Side-chain changes in an antibody Fv designed against a Geomicrobium competence protein F homolog

The site on the phosphoribosyltransferase domain of the Geomicrobium competence protein F homolog posed a mixed chemical problem. Acidic and basic side chains lay among hydrophobic ones across helices, strands and loops, so a binder had to cover nonpolar surface while finding partners for the polar groups it shielded from water.

Target sequence: MCLDCVRWEKSTYWSNKLSRNVSLLSYNNWAQDFVARFKFRRDVVLAKAFEQELKRMYARNFNQHLIVPIPLSEKRMIERGFNQSEVIARCIRTNITDVLIRVIHEEKTSKKLRWQRVAGRSRPFEVTDRKSVMLKNVVLVDDIYTTGATVRKAATVLLEAGATSVSSMTLFRS

Starting antibody Fv: VH: QVQLVQSGPEVKKPGTSMKISCKASGFTFSNYISQWVRQARGQRLEWIGWIFLSSGYTNYAQKFQERVTITRDMSTSTAYMELSSLRSEDTAVYYCAASHRNSGGFDYWGQGTLVTVSS VL: DIQMTQSPSSLSASVGDRVTITCRASQSIDAVLNWYQQKPGRAPKLLIYAAAILKSGVPSRFSGSGSGTDFTLTISSLQPEDFATYYCQQNYKGIRTFGQGTKLEIK

Here is the predicted structure of the unmutated complex.
Amino acid sequence: MCLDCVRWEKSTYWSNKLSRNVSLLSYNNWAQDFVARFKFRRDVVLAKAFEQELKRMYARNFNQHLIVPIPLSEKRMIERGFNQSEVIARCIRTNITDVLIRVIHEEKTSKKLRWQRVAGRSRPFEVTDRKSVMLKNVVLVDDIYTTGATVRKAATVLLEAGATSVSSMTLFRS
Amino acid sequence: QVQLVQSGPEVKKPGTSMKISCKASGFTFSNYISQWVRQARGQRLEWIGWIFLSSGYTNYAQKFQERVTITRDMSTSTAYMELSSLRSEDTAVYYCAASHRNSGGFDYWGQGTLVTVSS
Amino acid sequence: DIQMTQSPSSLSASVGDRVTITCRASQSIDAVLNWYQQKPGRAPKLLIYAAAILKSGVPSRFSGSGSGTDFTLTISSLQPEDFATYYCQQNYKGIRTFGQGTKLEIK
């Protein structure tokens, strides 16, 4: 049964990939209702409404960390035309470190180790500029933290690229 | 410093093809989408198509679908746009631009390439 | 394709004026709209993306607003270097369309 451990967020392999997550708001029923009112028509306005709080949270918790937004896949970016995580990151600071890509062709990566997918160890991210993250403290930015799977997968490749630490910062936590 | 340097001006006869190069430097090539836009004298900007530089996926405006091919060479950090079956109304300045695959704006633009199609 | 219509087509204004340019999409495009400035003989320059986010290095006198179908570019106090043609551009669902442009001229 160890080969089918689906609790990857609690496994030894994943447990030390992310230093911590700090979220601005809980994603409760009120937050869900709030976001639904601003969904689609107000996505940019929603992030801008929290601009000062995001800046304060960054300064308090992650001062001088490189800001790295979680990327969309190519297909999702074609469909949406913007990345909400990138918009949130730019509310914190205009100069961000956009070095992650989400790999569309899992076939290339998945042919290596099928069991990694079963264990939740798939590697959907690549770092495109190792020198920019080498020996740096990184904060990942995303809209919502749920299980932390996405941010931990991104943290894994950043740590392998030589980052000193990886943390995450999200607008919401579920 | 980010640069997109395009190939030089061309004069072409109707019915022939043209191919413009766009050499990129100063950014990680695979992080970007190469966008292609043209502008005839006194006219609006007209989007032709794009290529995801990492994957090679393309999308073309319907108007150009049957005549345009956009490609890239990862080893030289260069994108190419080829337009076939040229007509006089294809006379325009052709731009390459780069948009980051994680954002939607055309952040960087080449200098433009004048293509003149005349008999 | 989504059609983008700008108003006005041309505009005369003086240094120091507040200028508003509008862009209307033929269908909802959420907030996926960019604004560009183009001076004669030069390539366009990105000013604003995602309807309201200023590109780094763009002066704060520029602002954008809107969502859905109706979008606005505002220059709060016109400067001599702002005389140019302005284009909106939608970025919705893999197809890109530019508006016809608004030429801003010195009065």
């Amino acid at each position: 049964m160890c080969l089918d451990c689906v609790r990857w967020e609690k496994s030894t392999y994943w447990s030390n990939k992310l230093s911590r997550n700090v979220s601005l708001l809980s994603y409760n029923n009120w937050a869900q209702d709030f976001v639904a009112r601003f969904k689609f028509r107000r996505d940019v306005v929603l992030a801008k409404a929290f601009e000062q709080e995001l800046k304060r949270m960054y300064a308090r918790n992650f001062n001088q960390h490189l800001i790295v937004p979680i990327p969309l896949s190519e297909k999702r970016m074609i469909e949406r035309g913007f990345n909400q995580s990138e918009v949130i990151a730019r509310c914190i600071r205009t100069n961000i470190t956009d070095v992650l890509i989400r790999v569309i062709h899992e076939e290339k990566t998945s042919k290596k180790l099928r069991w990694q997918r079963v264990a939740g160890r798939s590697r959907p991210f690549e770092v495109t500029d190792r020198k920019s993250v080498m020996l740096k403290n990184v904060v990942l930015v995303d809209d919502i933290y749920t299980t932390g799977a996405t941010v931990r997968k991104a943290a894994t490749v950043l740590l392998e690229a030589g980052a000193t630490s990886v943390s995450s910062m999200t607008l919401f936590r579920s | 410093q980010v640069q997109l340097v395009q190939s030089g001006p061309e004069v072409k006869k109707p019915g022939t093809s043209m191919k413009i190069s766009c050499k990129a430097s100063g950014f990680t090539f695979s992080n970007y989408i190469s966008q292609w836009v043209r502008q005839a004298r006194g006219q609006r900007l007209e989007w032709i198509g794009w290529i995801f530089l990492s994957s090679g996926y393309t999308n073309y405006a319907q108007k150009f679908q049957e005549r345009v091919t956009i490609t890239r060479d990862m080893s030289t950090s260069t994108a190419y746009m080829e337009l076939s079956s040229l007509r006089s109304e294809d006379t325009a300045v052709y731009y390459c631009a780069a948009s980051h695959r994680n954002s939607g704006g055309f952040d960087y633009w080449g200098q433009g390439t004048l293509v003149t199609v005349s008999s | 394709d989504i059609q983008m219509t700008q108003s006005p087509s041309s505009l005369s204004a003086s240094v120091g004026d507040r200028v508003t340019i509008t862009c209307r999409a033929s269908q909802s495009i959420d907030a996926v709209l960019n604004w560009y400035q183009q001076k004669p003989g030069r390539a366009p320059k990105l000013l604003i993306y995602a309807a309201a986010i200023l590109k780094s290095g763009v002066p704060s006198r520029f602002s954008g607003s809107g969502s859905g179908t109706d979008f606005t570019l505002t220059i709060s106090s016109l400067q001599p270097e702002d005389f140019a043609t302005y284009y909106c551009q939608q970025n919705y669902k893999g197809i890109r369309t530019f508006g016809q442009g608004t030429k801003l001229e010195i009065k």

All structures and all shifts in binding were computed, not measured. Residues are numbered sequentially along each chain rather than by an antibody convention.

The first round examined heavy-chain T28L+H100K, which was predicted to reduce binding. In the starting design, heavy-chain Thr28 rested against target Thr128, and heavy-chain His100 against target Asp98. Lysine might have seemed a natural partner for aspartate, but the variant could not be placed reliably on the target, and neither change could be blamed alone. Both were dropped.

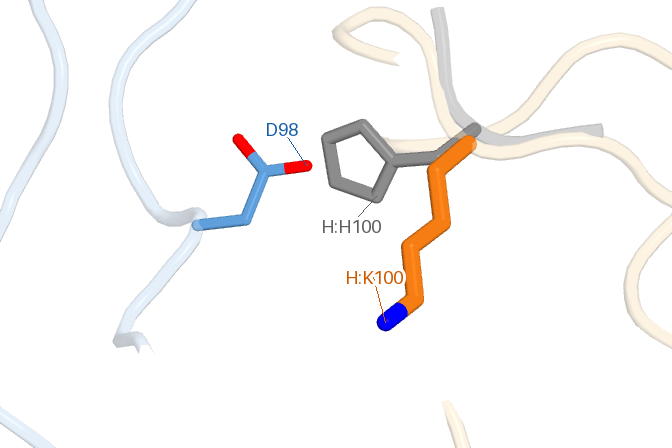
Heavy-chain H100K beside target Asp98, with the old side chain in gray, the new one in orange and the target in blue. In every panel, a dashed line is a polar contact in that particular model; the discussion ignores those that don't recur across predictions.

Heavy-chain H100Y appeared detrimental to predicted binding. The histidine had lain against target Asp98, and no dependable structure emerged for the tyrosine. The larger ring may have fitted poorly there, or lacked the histidine's particular polar character. Histidine stayed.

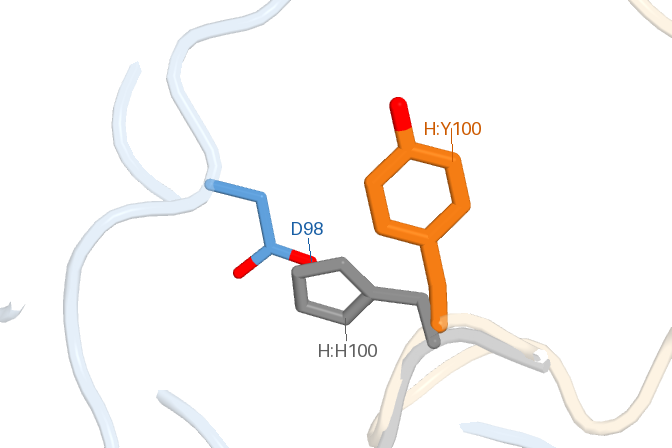
Heavy-chain H100Y beside target Asp98.

The computed effect of heavy-chain F52L on binding, judged against the best design so far, was a reduction. Phe52, in CDR-H2, had covered target Glu74 and Ile78, a helical turn apart. The leucine variant's placement was uncertain, but a branched side chain plausibly covered this helix face less well than a flat ring. Phenylalanine was kept.

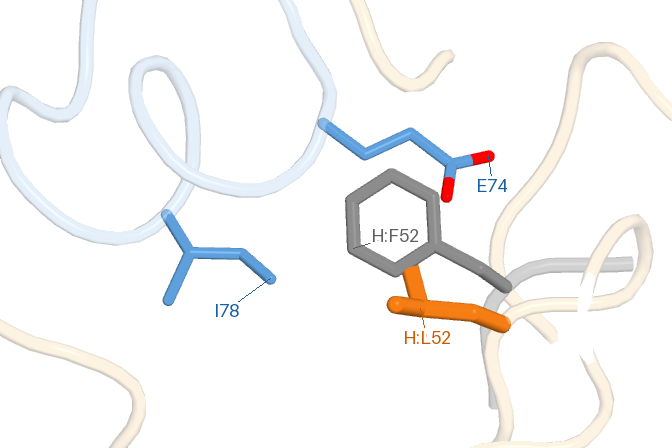
Heavy-chain F52L with target Glu74 and Ile78.

For light-chain D30N, the prediction was essentially unchanged binding. Asp30 had contacted target Phe40, whereas the asparagine hydrogen-bonded to the backbone of target Arg41 and lay against Arg41 and Arg42. Contacts also appeared elsewhere, including heavy-chain Tyr57 with target Ile78. These additions brought no evident advantage, and the change was not adopted.

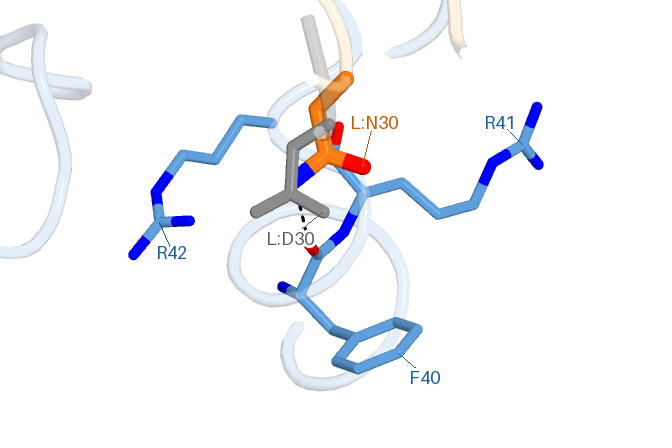
Light-chain D30N with target Phe40, Arg41 and Arg42.

Light-chain K93E appeared harmful to modelled binding. Lys93, in CDR-L3, had formed a backbone-to-backbone hydrogen bond with target Glu79, which glutamate could in principle also make. No reliable complex was obtained, but repulsion between the two glutamates was a reasonable inference. The starting design remained the best so far.

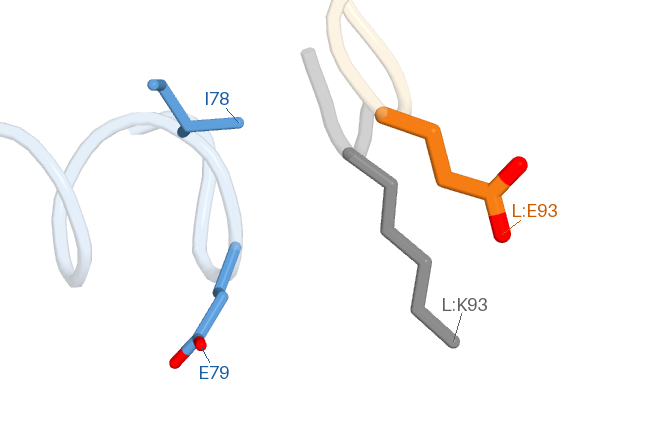
Light-chain K93E with target Ile78 and Glu79.

The predicted effect of heavy-chain S30R+D107G on binding was an improvement. Ser30, in CDR-H1, had only grazed target Thr128, while the longer, positively charged arginine formed a salt bridge with target Glu126. Heavy-chain position 107 had no persistent target contact before or after, and heavy-chain Asn102 lost its packing against target Pro71. The salt bridge was the most visible explanation, although the glycine could have acted through the shape or charge of CDR-H3. Both changes were carried forward.

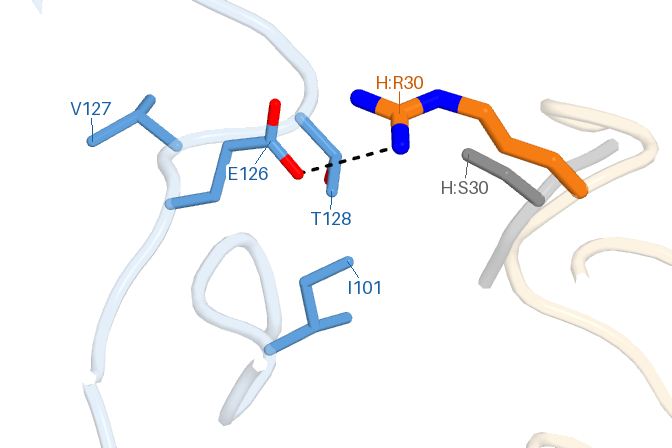
Heavy-chain S30R with target Ile101, Glu126, Val127 and Thr128.

The next round examined light-chain V32R, which was predicted to reduce binding sharply. Val32, in CDR-L1, had sat against the target loop at Gly81 and Phe82. The arginine variant had no trustworthy bound structure, perhaps because so close an approach left no room for a long, charged side chain. It was discarded.

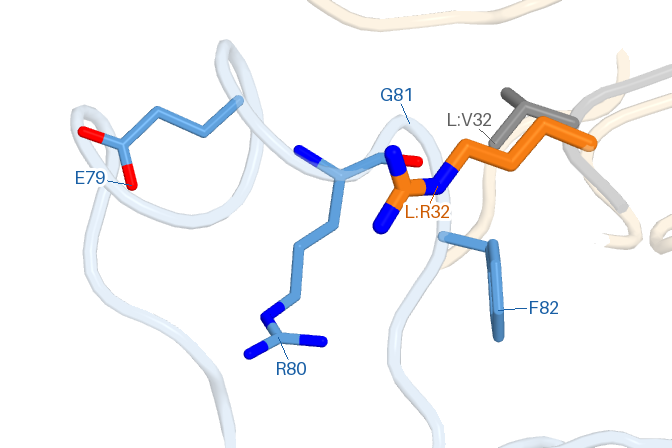
Light-chain V32R with target Glu79, Arg80, Gly81 and Phe82.

Heavy-chain N102I+S103R appeared strongly detrimental to predicted binding. In CDR-H3, Asn102 had hydrogen-bonded to target Asp98 and the backbone of target Leu100, while Ser103 only brushed target Met77 and Glu86. An isoleucine side chain cannot make such bonds, and arginine may have crowded the interface. The new contacts could not be established, nor the two effects separated, and neither change was kept.

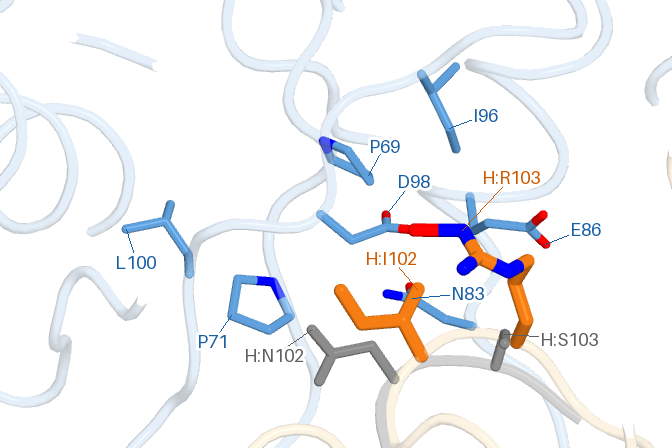
Heavy-chain N102I+S103R among target residues including Pro71, Glu86, Asp98 and Leu100.

Judged against the best design so far, the effect of heavy-chain S55P+R101Q was a large reduction in computed binding. Both original residues had engaged target Glu74, Ser55 by a hydrogen bond and Arg101 by a salt bridge, and the arginine also lay against target Ile101. Proline removed the hydroxyl and glutamine the charge, which probably left that carboxylate poorly compensated. Proline might also have distorted CDR-H2, but no convincing complex was available to show this. The pair was rejected.

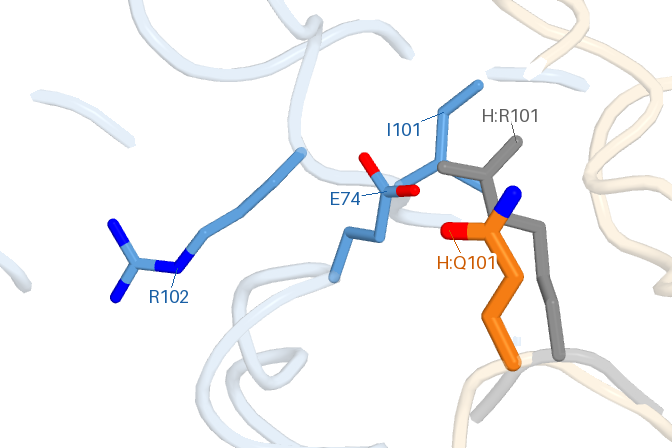
Heavy-chain R101Q with target Glu74, Ile101 and Arg102.

For heavy-chain R30S + light-chain D30S, the prediction was weaker binding. The heavy-chain reversion removed the salt bridge to target Glu126. Light-chain Ser30 hydrogen-bonded to the backbone of target Phe40 and Arg41, which the aspartate had only skimmed, and heavy-chain Asn102 regained its contact with target Pro71. A loss despite these gains suggested that the salt bridge mattered, although the light-chain change could have contributed. Neither was retained.

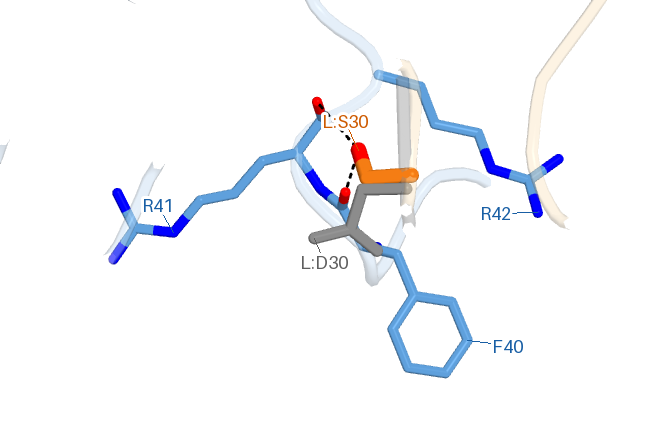
Light-chain D30S with target Phe40, Arg41 and Arg42.

Light-chain V32A appeared highly beneficial to predicted binding. Valine had touched target Gly81 and Phe82, and alanine kept only the glycine contact. However, light-chain Asp30 and Ala31 now packed against target Phe82, and light-chain Ile53 against target Glu86. The smaller side chain probably let CDR-L1 settle more snugly on the target loop, a reading consistent with the large loss for arginine at this position. The change was carried forward.

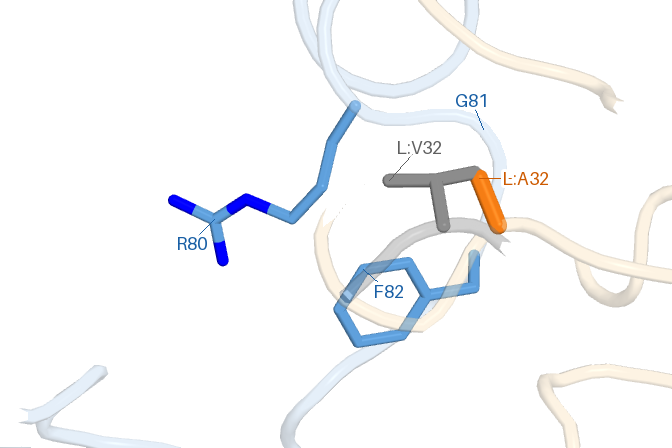
Light-chain V32A with target Arg80, Gly81 and Phe82.

The modelled effect of light-chain Y92H on binding was neutral. Tyr92 had made only glancing contact with target Ile78, Glu79 and Arg80, whereas histidine hydrogen-bonded to the backbone of Glu79 and Arg80. Such bonds replace bonds to water, which may explain the lack of a net gain. Tyrosine stayed.

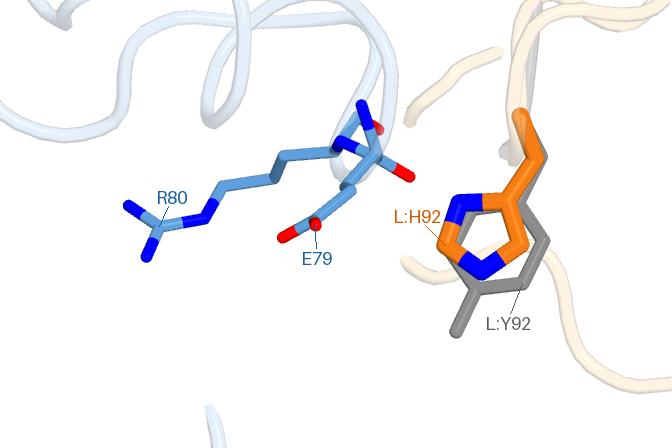
Light-chain Y92H with target Glu79 and Arg80.

Another round examined light-chain I53M, which was predicted to leave binding about the same. Ile53, in CDR-L2, had lain across target Glu86, Val87 and Arg90, and methionine kept the Val87 and Arg90 contacts. Elsewhere, gains included a hydrogen bond from heavy-chain Asn31 to target Thr128, while light-chain Asp30 lost its packing against target Phe82. The helix surface seemed to accept either hydrophobic side chain, and isoleucine was kept.

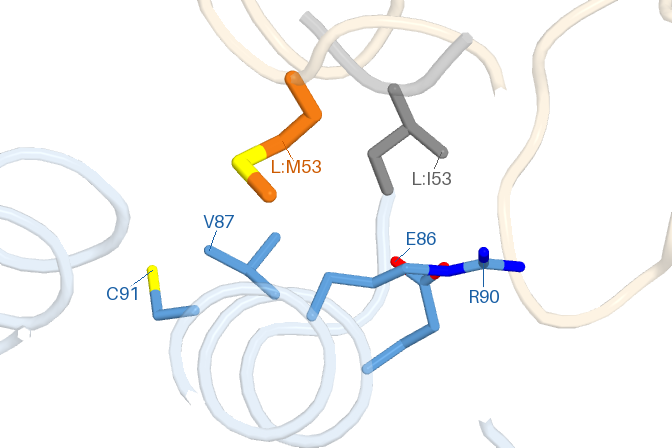
Light-chain I53M with target Glu86, Val87, Arg90 and Cys91.

Heavy-chain N31L appeared beneficial to computed binding. In the best design so far, Asn31 rested on target Ile101, and leucine reached both Ile101 and Thr128. A nonpolar side chain probably suited the isoleucine and the threonine's methyl group better than an amide, which is costly to remove from water. The change was carried forward.

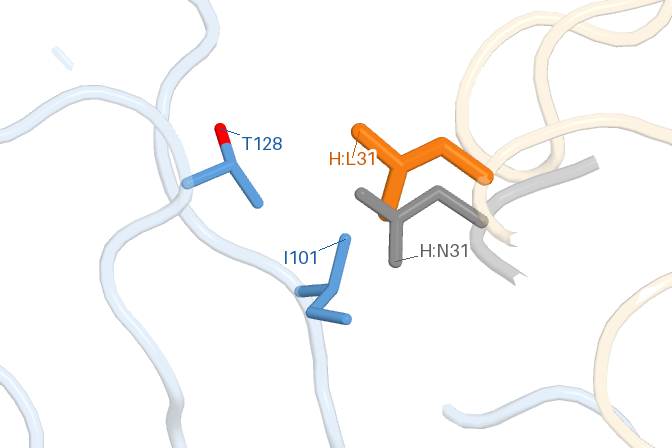
Heavy-chain N31L with target Ile101 and Thr128.

The predicted effect of heavy-chain S99A + light-chain I53M on binding was neutral. Neither serine nor alanine at heavy-chain position 99 made lasting contact with the target, and methionine again touched target Val87 and Arg90 without Glu86. Light-chain Ala32 gained contact with target Phe82, while light-chain Asn91 lost its hydrogen bond and packing with target Gly81. These shifts may have offset each other, and neither change was adopted.

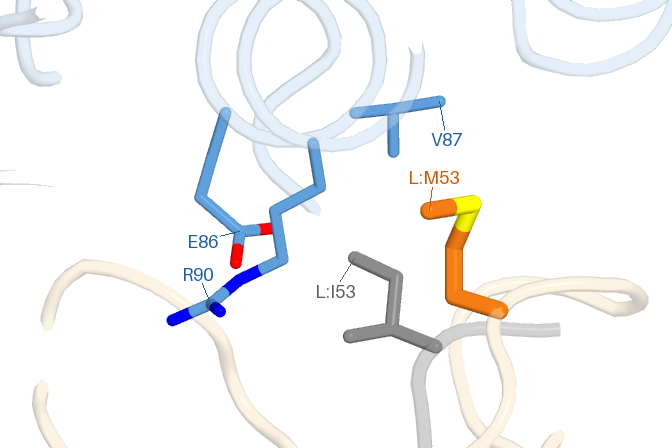
Light-chain I53M with target Glu86, Val87 and Arg90.

The best design overall combined heavy-chain S30R+N31L+D107G with light-chain V32A. It was predicted to bind far better than the starting design, and its interface was modelled with confidence.

Final sequence: VH: QVQLVQSGPEVKKPGTSMKISCKASGFTFRLYISQWVRQARGQRLEWIGWIFLSSGYTNYAQKFQERVTITRDMSTSTAYMELSSLRSEDTAVYYCAASHRNSGGFGYWGQGTLVTVSS VL: DIQMTQSPSSLSASVGDRVTITCRASQSIDAALNWYQQKPGRAPKLLIYAAAILKSGVPSRFSGSGSGTDFTLTISSLQPEDFATYYCQQNYKGIRTFGQGTKLEIK

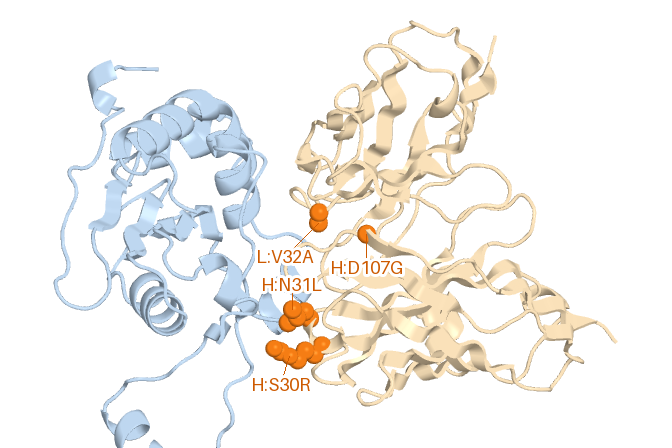
The final complex, with the target in pale blue, the binder in pale orange and the side chains that differ from the start as orange spheres.

Taken together, the predictions favored a heavy chain that met the target's carboxylates with positive charges and hydrogen-bond donors: Arg101, Ser54 and Ser55 at target Glu74, Asn102 at target Asp98, and Arg30 at target Glu126. Nonpolar surface was matched by the aromatic heavy-chain Trp50 and Phe52 over target Ile78, and by heavy-chain Leu31 against target Ile101 and Thr128.

In the light chain, they favored a small side chain at position 32, facing target Gly81, and accepted isoleucine or methionine at position 53. Light-chain Tyr49 supplied hydrogen bonds to target Glu86 and Arg90, while light-chain Asn91, Lys93 and Gly94 held the target backbone between Ile78 and Gly81.

The predictions disfavored a bulky, charged residue at light-chain position 32, an acid at light-chain position 93 and loss of the ring at heavy-chain position 52. Variants that replaced heavy-chain His100 or removed the polar partners of target Glu74 or Asp98 also fared worse, and extra hydrogen bonds from light-chain positions 30 and 92 did not by themselves improve predicted binding.